Substitutions in a nanobody against a GIY-YIG domain-containing protein from Bacilli

Target sequence: MEYSVDESDTLYAIKFRLDQTIKEVQIGKLGEFNFSSGYYVYVGSAKRNITARVERHLQVDKKKRWHLDYLRPYLSVESVQSYAEEEGECALFRRLKTAHRGSIPIKGFGSSDCQCPAHLFYIEVK

Starting nanobody, numbered sequentially like the target: QVQLVESGGGLVQAGGSLRLSCAASGRLDRNYAMGWFRQAPGKERESVAAISWSGSSTHYADSVKGRFTISRDNSKNTVYLQMNSLKPEDTAVYYCAAVEGLFRDDESFYSYWGQGTQVTVSS

Predicted complex (target, then binder):
């Protein structure tokens, strides 16, 4: 796992690997979804203590509070990167998704507090 | 747009040293990782070394560990590869490349590539 977090940053992205397709996974109140094997990238923000926020997302055994928590048990963490605030959370999501030709498997994933279509995107492994 | 330009390649005898440089022009975000790749005749391109934007994380191919050192100078937007104890097997075209740091471990995600510089190690 590659880890690059600056404590002065407020934005982060986590790249996950899903080794096998999983089906009928409940994601909070959004419903049940199937997830193809490949990469999943989650983008988030933390006003304070970005390190603690990221470490919580890396934990598997925890009370479910975010959409990501429902998916976390199936995922392997590959890398974490922090980013300075200047972009904003939604702009960072769009930039990373576009640069890597990602797709949005679930509209509204992790984005109840913003205008982003989602905070999770998928990249197919060739 | 980012352009990467390699320099410092050439012909050297086995056991010798070379220092490659890769200068980046344009907007290279503080979150970009950079790497060196090489391709020998008749072989697939392979990763040689990579470095995070801060310089705190580095990776090397097993075949070059202990002999090659990657470094960067962000004030000059330049990445270096110091190659010591060169062997004929190190003969290849060396490419500099850059990628968003989250994706530095997979060649397929690298967005910007230099033109390559030839390194030839004679016995």
């Amino acid at each position: 796992m590659e880890y690059s977090v600056d404590e002065s940053d407020t934005l982060y992205a986590i790249k996950f690997r899903l080794d096998q397709t999983i089906k009928e996974v409940q994601i909070g109140k959004l419903g049940e979804f199937n997830f193809s094997s490949g990469y999943y990238v989650y983008v988030g923000s933390a006003k304070r203590n970005i390190t603690a926020r990221v470490e919580r997302h890396l934990q598997v055994d925890k009370k479910k509070r975010w959409h990501l928590d429902y998916l976390r048990p199936y995922l392997s963490v590959e890398s974490v990167q922090s980013y300075a605030e200047e972009e904003g959370e939604c702009a960072l999501f769009r930039r990373l998704k576009t640069a890597h030709r990602g797709s949005i498997p679930i509209k509204g994933f992790g984005s109840s507090d913003c205008q982003c279509p989602a905070h999770l995107f998928y990249i197919e492994v060739k | 747009q980012v352009q990467l330009v390699e320099s410092g390649g050439g012909l050297v005898q086995a056991g010798g040293s070379l220092r490659l440089s890769c200068a980046a022009s344009g907007r290279l975000d503080r979150n970009y990782a950079m790497g060196w790749f090489r391709q020998a005749p008749g072989k697939e391109r392979e990763s040689v070394a990579a470095i995070s934007w801060s310089g705190s994380s580095t990776h090397y191919a097993d075949s070059v560990k202990g002999r090659f050192t990657i470094s960067r100078d962000n004030s000059k937007n330049t990445v270096y590869l110091q190659m010591n104890s060169l062997k004929p097997e190190d003969t290849a075209v060396y490419y500099c490349a850059a990628v968003e740091g989250l994706f530095r471990d997979d060649e397929s995600f690298y967005s910007y590539w230099g033109q390559g510089t030839q390194v030839t190690v004679s016995s």

Every structure and outcome here is a computed prediction, not a laboratory measurement.

The first design is F103V/D105L, both in the binder's CDR3 loop. Phe103 packs against target Lys15, Val41, His100 and Ile123, while Asp105 sits near the like-charged target Glu2. The pair is predicted to weaken binding greatly, and the starting sequence remains the parent. No reliable complex emerges. Valine may be too short to fill the space of the aromatic ring, though Leu105 could also be responsible.

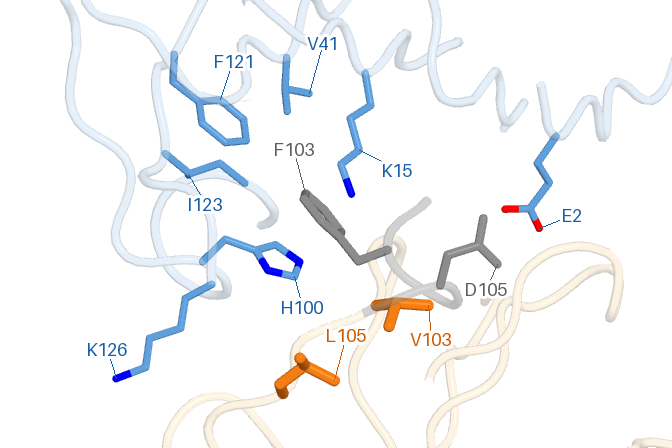
F103V/D105L near target Glu2, Lys15, Val41, His100 and Ile123, with old side chains gray, new ones orange and target residues blue. Each close-up shows one of several predicted models, with close polar atoms joined by dashes; the discussion ignores those that don't recur across predictions.

R30E/L102D changes CDR1 and CDR3. Binder Arg30 forms a salt bridge with target Asp9. Binder Leu102 lies against target Ala13, Lys15, Val41 and Ser79 through Gln81, with a backbone hydrogen bond to Ser79. Relative to the parent, the pair seems to disfavor complex formation in the model. The binding mode is uncertain, but both substitutions are plausible liabilities: one offers an acid to an acid, and the other puts charge into a closely packed site.

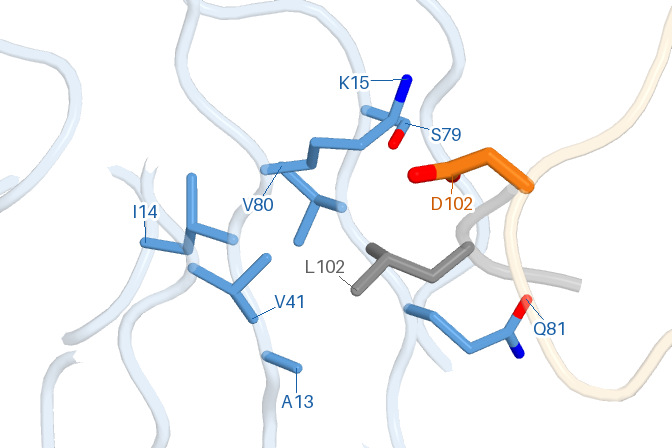
L102D overlaid on the parent's pose, with target Ala13, Lys15, Val41 and Ser79 through Gln81.

D105N/D106Q swaps two CDR3 acids for amides. Asp105 is near target Glu2, and Asp106 grazes target Tyr39. The predicted result is much poorer binding, with no dependable placement of the binder. Removing a like charge ought to help, so the parent's contacts do not explain this loss.

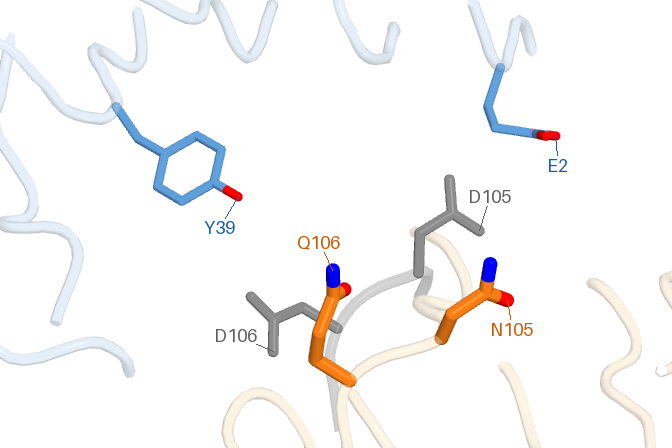
D105N/D106Q overlaid on the parent's pose, with target Glu2 and Tyr39.

E100D shortens a CDR3 acid. Binder Glu100 hydrogen bonds to target Tyr83, packs on Tyr83 and Leu96, and pairs with Arg95. The E100D form is expected to grip the target about as tightly as the parent, which is retained. Aspartate makes the same contacts, suggesting that either length of acid can serve here.

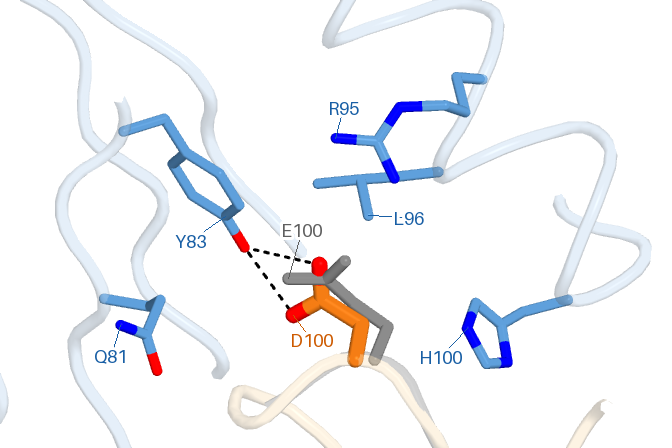
E100D with target Tyr83, Arg95 and Leu96.

L102I/F109Y makes two conservative changes in CDR3. Leu102 rests on the target strands around Ala13, Val41 and Ser79, and Phe109 packs on target Tyr39, His100 and Ile123. With this pair, modelled binding appears sharply diminished, and no convincing pose is found. An earlier branch point in one side chain or an added hydroxyl in the other may spoil a close fit.

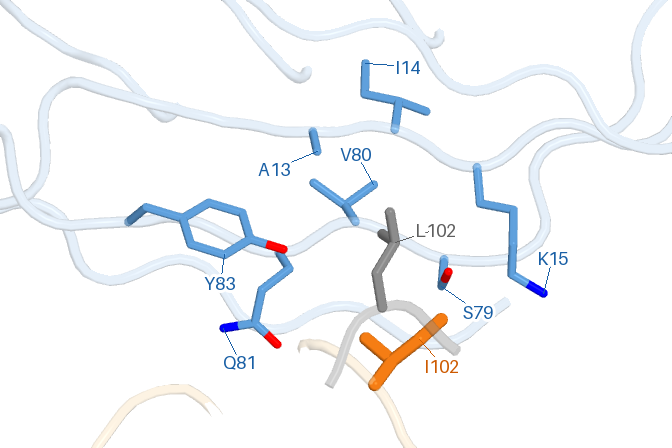
L102I overlaid on the parent's pose, with target Ala13, Lys15 and Ser79 through Gln81.

E100F/F109G replaces the binder acid that meets target Tyr83, Arg95 and Leu96, along with the ring that meets target Tyr39, His100 and Ile123. The predicted binding verdict is strongly unfavorable. The complex is not reliably modelled. Phenylalanine cannot make the acid's polar bonds and glycine has no side chain to pack, so either loss might account for it.

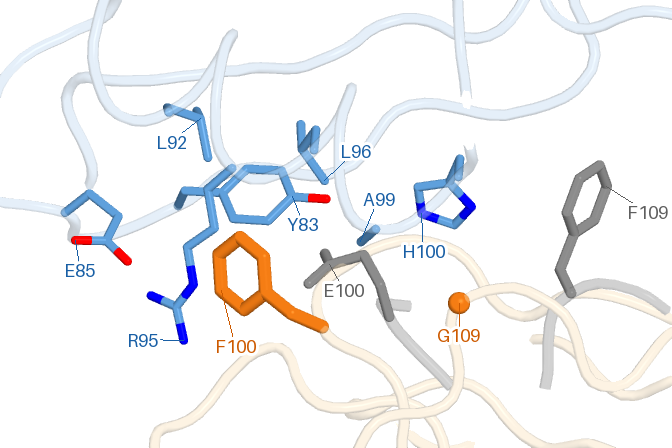
E100F/F109G with target Tyr83, Arg95, Leu96 and His100.

L102H changes only the binder leucine lying against target Ala13, Lys15, Val41 and Ser79 through Gln81. It is predicted to weaken binding severely, leaving no trustworthy pose. This design isolates position 102, and a flat, polar imidazole probably makes a poor replacement for an aliphatic side chain on these strands.

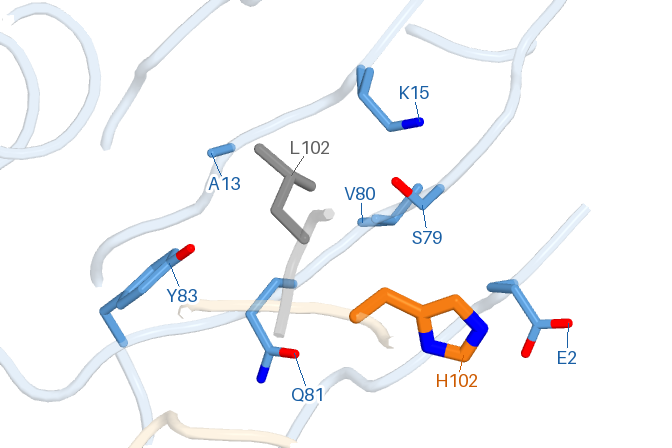
L102H overlaid on the parent's pose, with target Ala13, Lys15 and Ser79 through Gln81.

R104I replaces a CDR3 arginine that packs against target Glu2 and forms a salt bridge with it. Relative to the parent, it seems to favor complex formation in the model, and it becomes the new parent. Ile104 keeps the packing without the charge pair. The salt bridge is evidently dispensable, but the contacts do not explain the gain. A less flexible side chain might help hold the loop in shape.

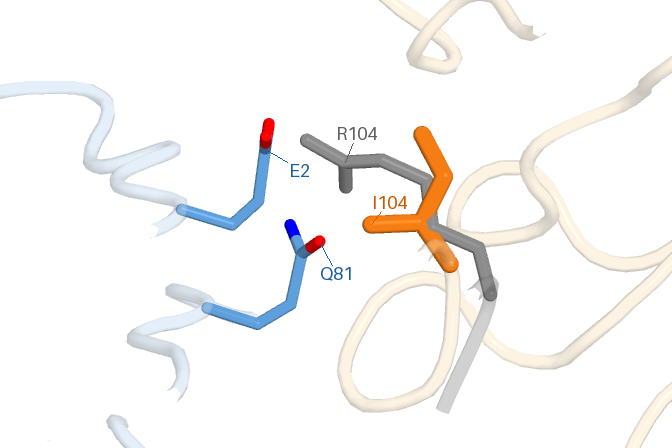
R104I with target Glu2 and Gln81.

F109W enlarges the binder ring that sits against target Tyr39, His100 and Ile123. The computed outcome is far poorer binding, and the R104I parent stays. No credible pose is obtained. The indole may be too bulky for the space phenylalanine occupies, a reading that would also fit the earlier design containing tyrosine.

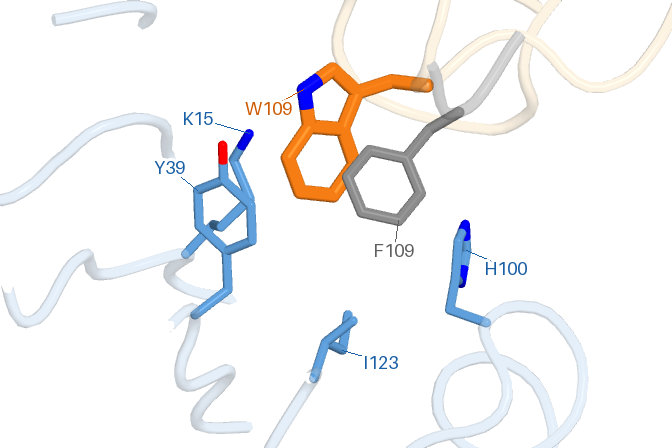
F109W overlaid on the parent's pose, with target Lys15, Tyr39, His100 and Ile123.

E100D/S108E alters two CDR3 positions. In this parent, binder Glu100 contacts target Tyr83, Arg95, Leu96 and His100, while Ser108 has no consistent partner. This form is predicted to grip the target more tightly, and both substitutions are carried forward. Asp100 keeps the Tyr83 hydrogen bond and packs on Tyr83 and Leu96, but shows no contact with Arg95 or His100. Glu108 only brushes target Tyr39, and binder Asp105 is again near target Glu2. These contacts offer no clear reason for the gain. E100D was neutral in an earlier parent, but S108E is not tested alone, so the credit stays with the pair.

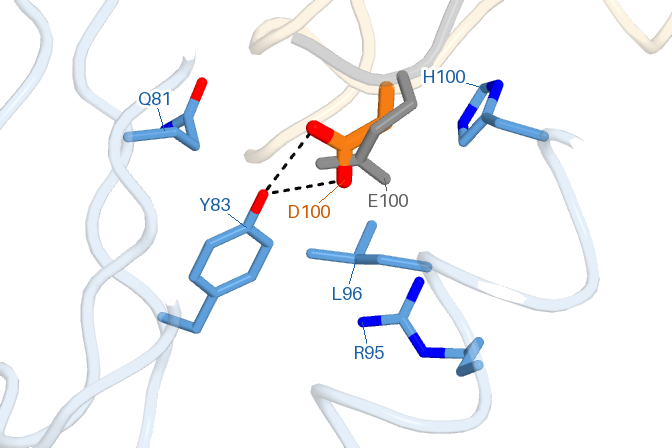
E100D with target Tyr83, Arg95, Leu96 and His100.

D100F/G101S changes neighboring binder residues. Asp100 hydrogen bonds to target Tyr83 and packs on it and Leu96, while Gly101 makes slight contact with target Gln81. Predicted binding appears greatly diminished, with no settled pose. As with E100F, position 100 loses its hydrogen-bonding acid, a plausible cause that cannot be separated from the accompanying substitution.

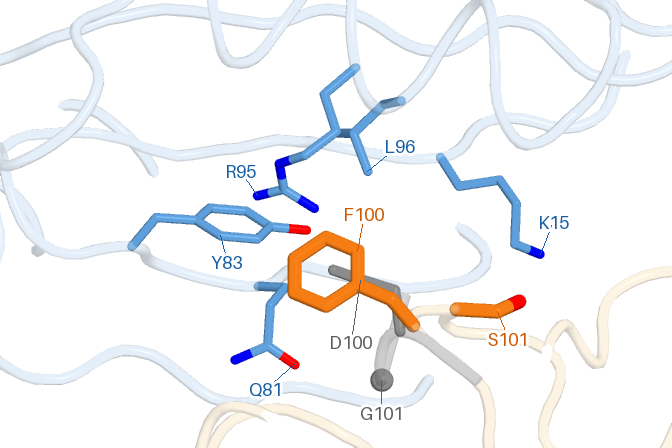
D100F/G101S overlaid on the parent's pose, with target Gln81, Tyr83, Arg95 and Leu96.

R30Y replaces the CDR1 arginine, which in this parent forms salt bridges with both Asp6 and Asp9 of the target. The computed verdict on binding is unfavorable. Tyr30 loses both bridges and only skims target Tyr83, which suggests that positive charge is useful beside this acidic patch.

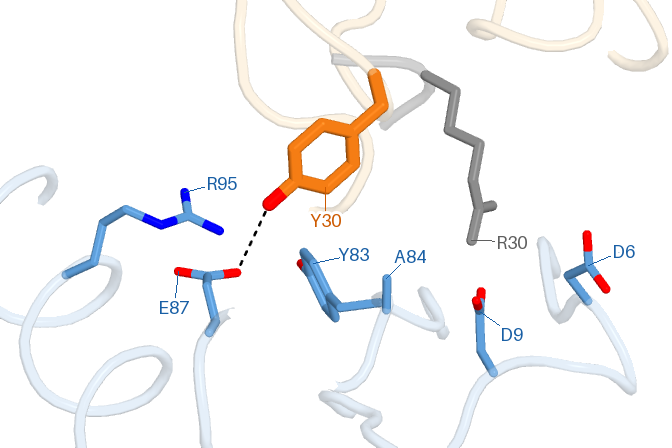
R30Y with target Asp6, Asp9 and Tyr83.

R30K/D100A changes the binder's link to target Asp6 and Asp9 together with its link to target Tyr83 and Leu96. The pair is predicted to weaken binding markedly, and no reliable arrangement results. Lysine preserves the charge whereas alanine removes the carboxylate, making D100A the likelier cause, although lysine may also fail to reproduce arginine's geometry.

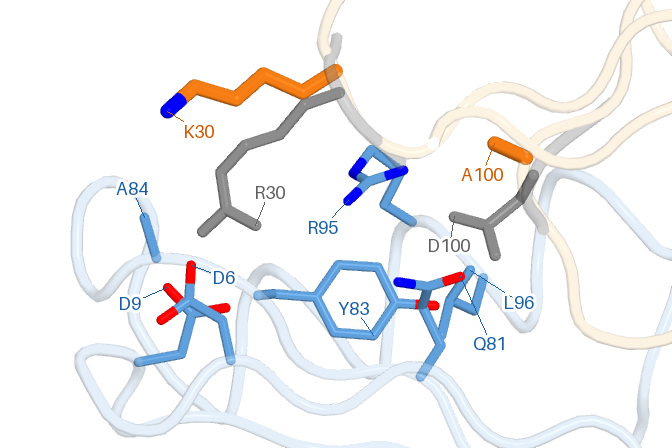
R30K/D100A overlaid on the parent's pose, with target Asp6, Asp9, Tyr83 and Leu96.

Y32I replaces a CDR1 tyrosine in marginal contact with target Arg95. In the model it seems to leave complex formation essentially unaffected, and it is not adopted. Ile32 has no persistent target contact, so the ring probably contributes little to the interface.

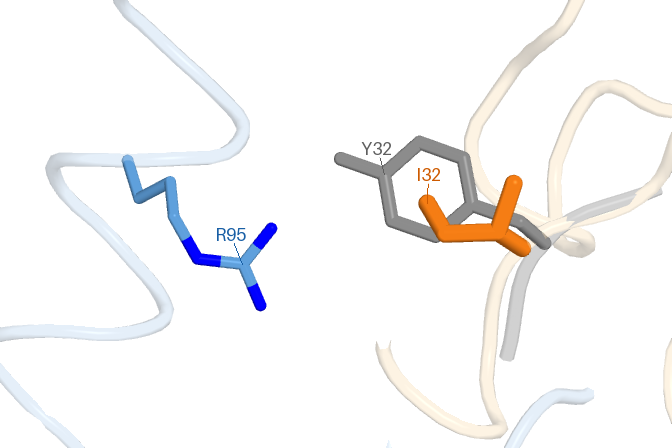
Y32I with target Arg95.

L102D/F109I revisits two hydrophobic binder positions. Leu102 packs on target Ala13 through Lys15, Val41 and Ser79 through Gln81, and Phe109 on target Tyr39 and Ile123. The prediction is much poorer binding, without a well-defined complex. Burying an aspartate is likely costly, and isoleucine may not cover the surface that the ring does. Their separate effects are unknown.

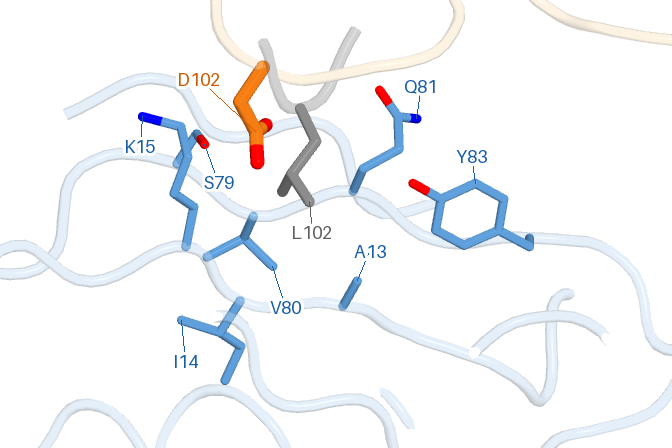
L102D overlaid on the parent's pose, with target Ala13 through Lys15 and Ser79 through Gln81.

D106L/E108A removes two CDR3 acids. Asp106 here forms a salt bridge with target Lys15 and a hydrogen bond to target Tyr39, while lying near the like-charged target Glu78. Glu108 just reaches Tyr39. This form is expected to hold the target about as tightly, and the parent is kept. Leu106 packs on Lys15 and Tyr39, and Ala108 makes no lasting contact. Binder Phe103 gains packing on target Val41, and binder Asp105 leaves target Glu2 to pair with Lys15, close to Glu78. The new packing and the transferred salt bridge may offset what is lost.

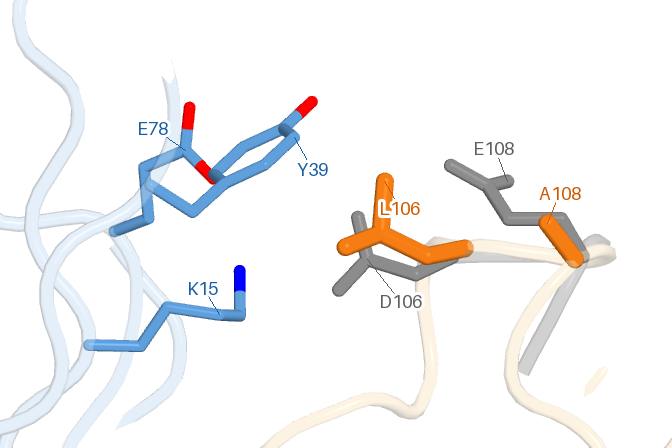
D106L/E108A with target Lys15, Tyr39 and Glu78.

G101K/S111Q changes two small CDR3 residues. Gly101 lightly touches target Gln81, and Ser111 has no regular target contact. With the pair, modelled binding appears enhanced, and this design becomes the parent. Lys101 packs on target Gln81 and Tyr83 and hydrogen bonds to the backbone of target Ser82, while Gln111 grazes target Ala99. Binder Asn31 loses its own bond to Ser82, and binder Leu102 loses its backbone bond to Ser79 and its packing on Val80. The lysine's added contacts are a plausible source of the gain, but neither substitution is tested alone.

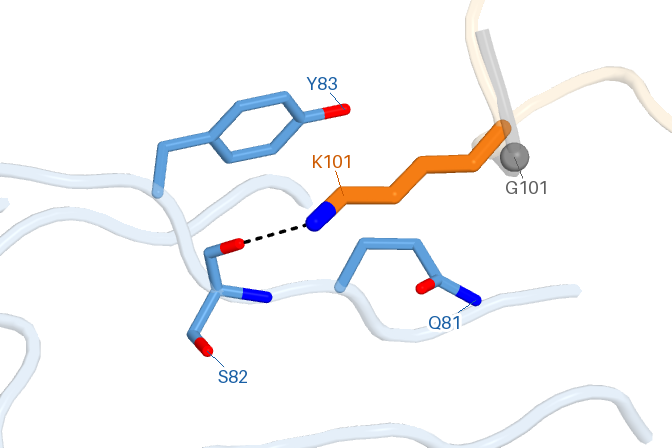
G101K with target Gln81, Ser82 and Tyr83.

K101E/F103E puts two acids into CDR3. Lys101 contacts target Gln81, Ser82 and Tyr83, and Phe103 packs on target Lys15, His100 and Ile123. The predicted binding verdict is heavily unfavorable, and the parent stands. No dependable pose remains. Glutamate cannot donate a hydrogen bond to a backbone carbonyl as lysine can, and it is a poor substitute for an aromatic ring, so both changes may contribute.

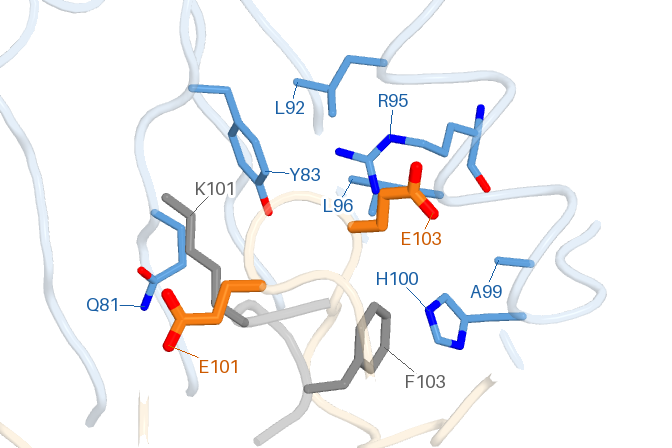
K101E/F103E overlaid on the parent's pose, with target Gln81, Tyr83, Leu96 and His100.

The best design overall carries E100D/G101K/R104I/S108E/S111Q. It is predicted to bind far better than the starting nanobody, and its interface is modelled with confidence.

Final sequence: QVQLVESGGGLVQAGGSLRLSCAASGRLDRNYAMGWFRQAPGKERESVAAISWSGSSTHYADSVKGRFTISRDNSKNTVYLQMNSLKPEDTAVYYCAAVDKLFIDDEEFYQYWGQGTQVTVSS

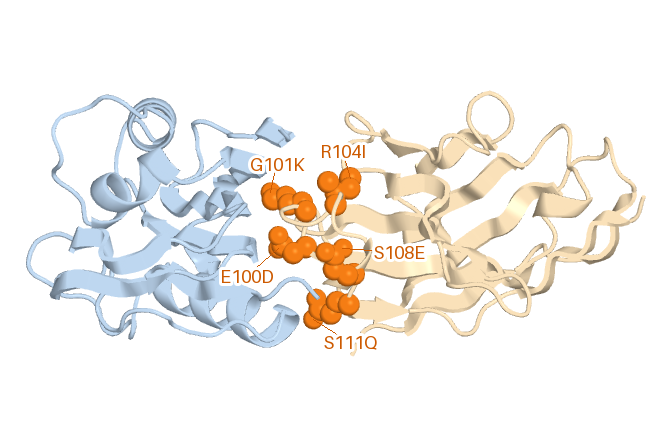
The whole final complex, with the target pale blue, the binder pale orange and side chains that differ from the start as orange spheres.

The predictions favor a binder whose CDR3 lays well-fitted hydrophobic side chains across the target's strands. Leu102 covers target Ala13, Lys15, Val41, Ser79 and Gln81, Phe103 meets target Lys15, His100 and Ile123, and Phe109 meets target Tyr39 and Ile123. Every design that changes any of the three fares worse, although only L102H and F109W isolate a position. Charge, polarity and changes of size or shape are best avoided there.

Around this core, the predictions favor an acid at binder position 100, hydrogen bonded to target Tyr83 and, in the final model, again paired with target Arg95. They also favor Arg30 facing target Asp9, Lys101 along target Gln81 through Tyr83 (introduced together with Gln111), and isoleucine over arginine at 104, beside target Glu2. Binder Ser57 and His59 also hydrogen bond to Glu2 but are untested. Position 32 accepts isoleucine, and 106 and 108 together accept nonpolar residues. Binder Asp105 is worth keeping despite its acidic neighbor, since both designs that replace it, each with a second substitution, are predicted to bind far more weakly.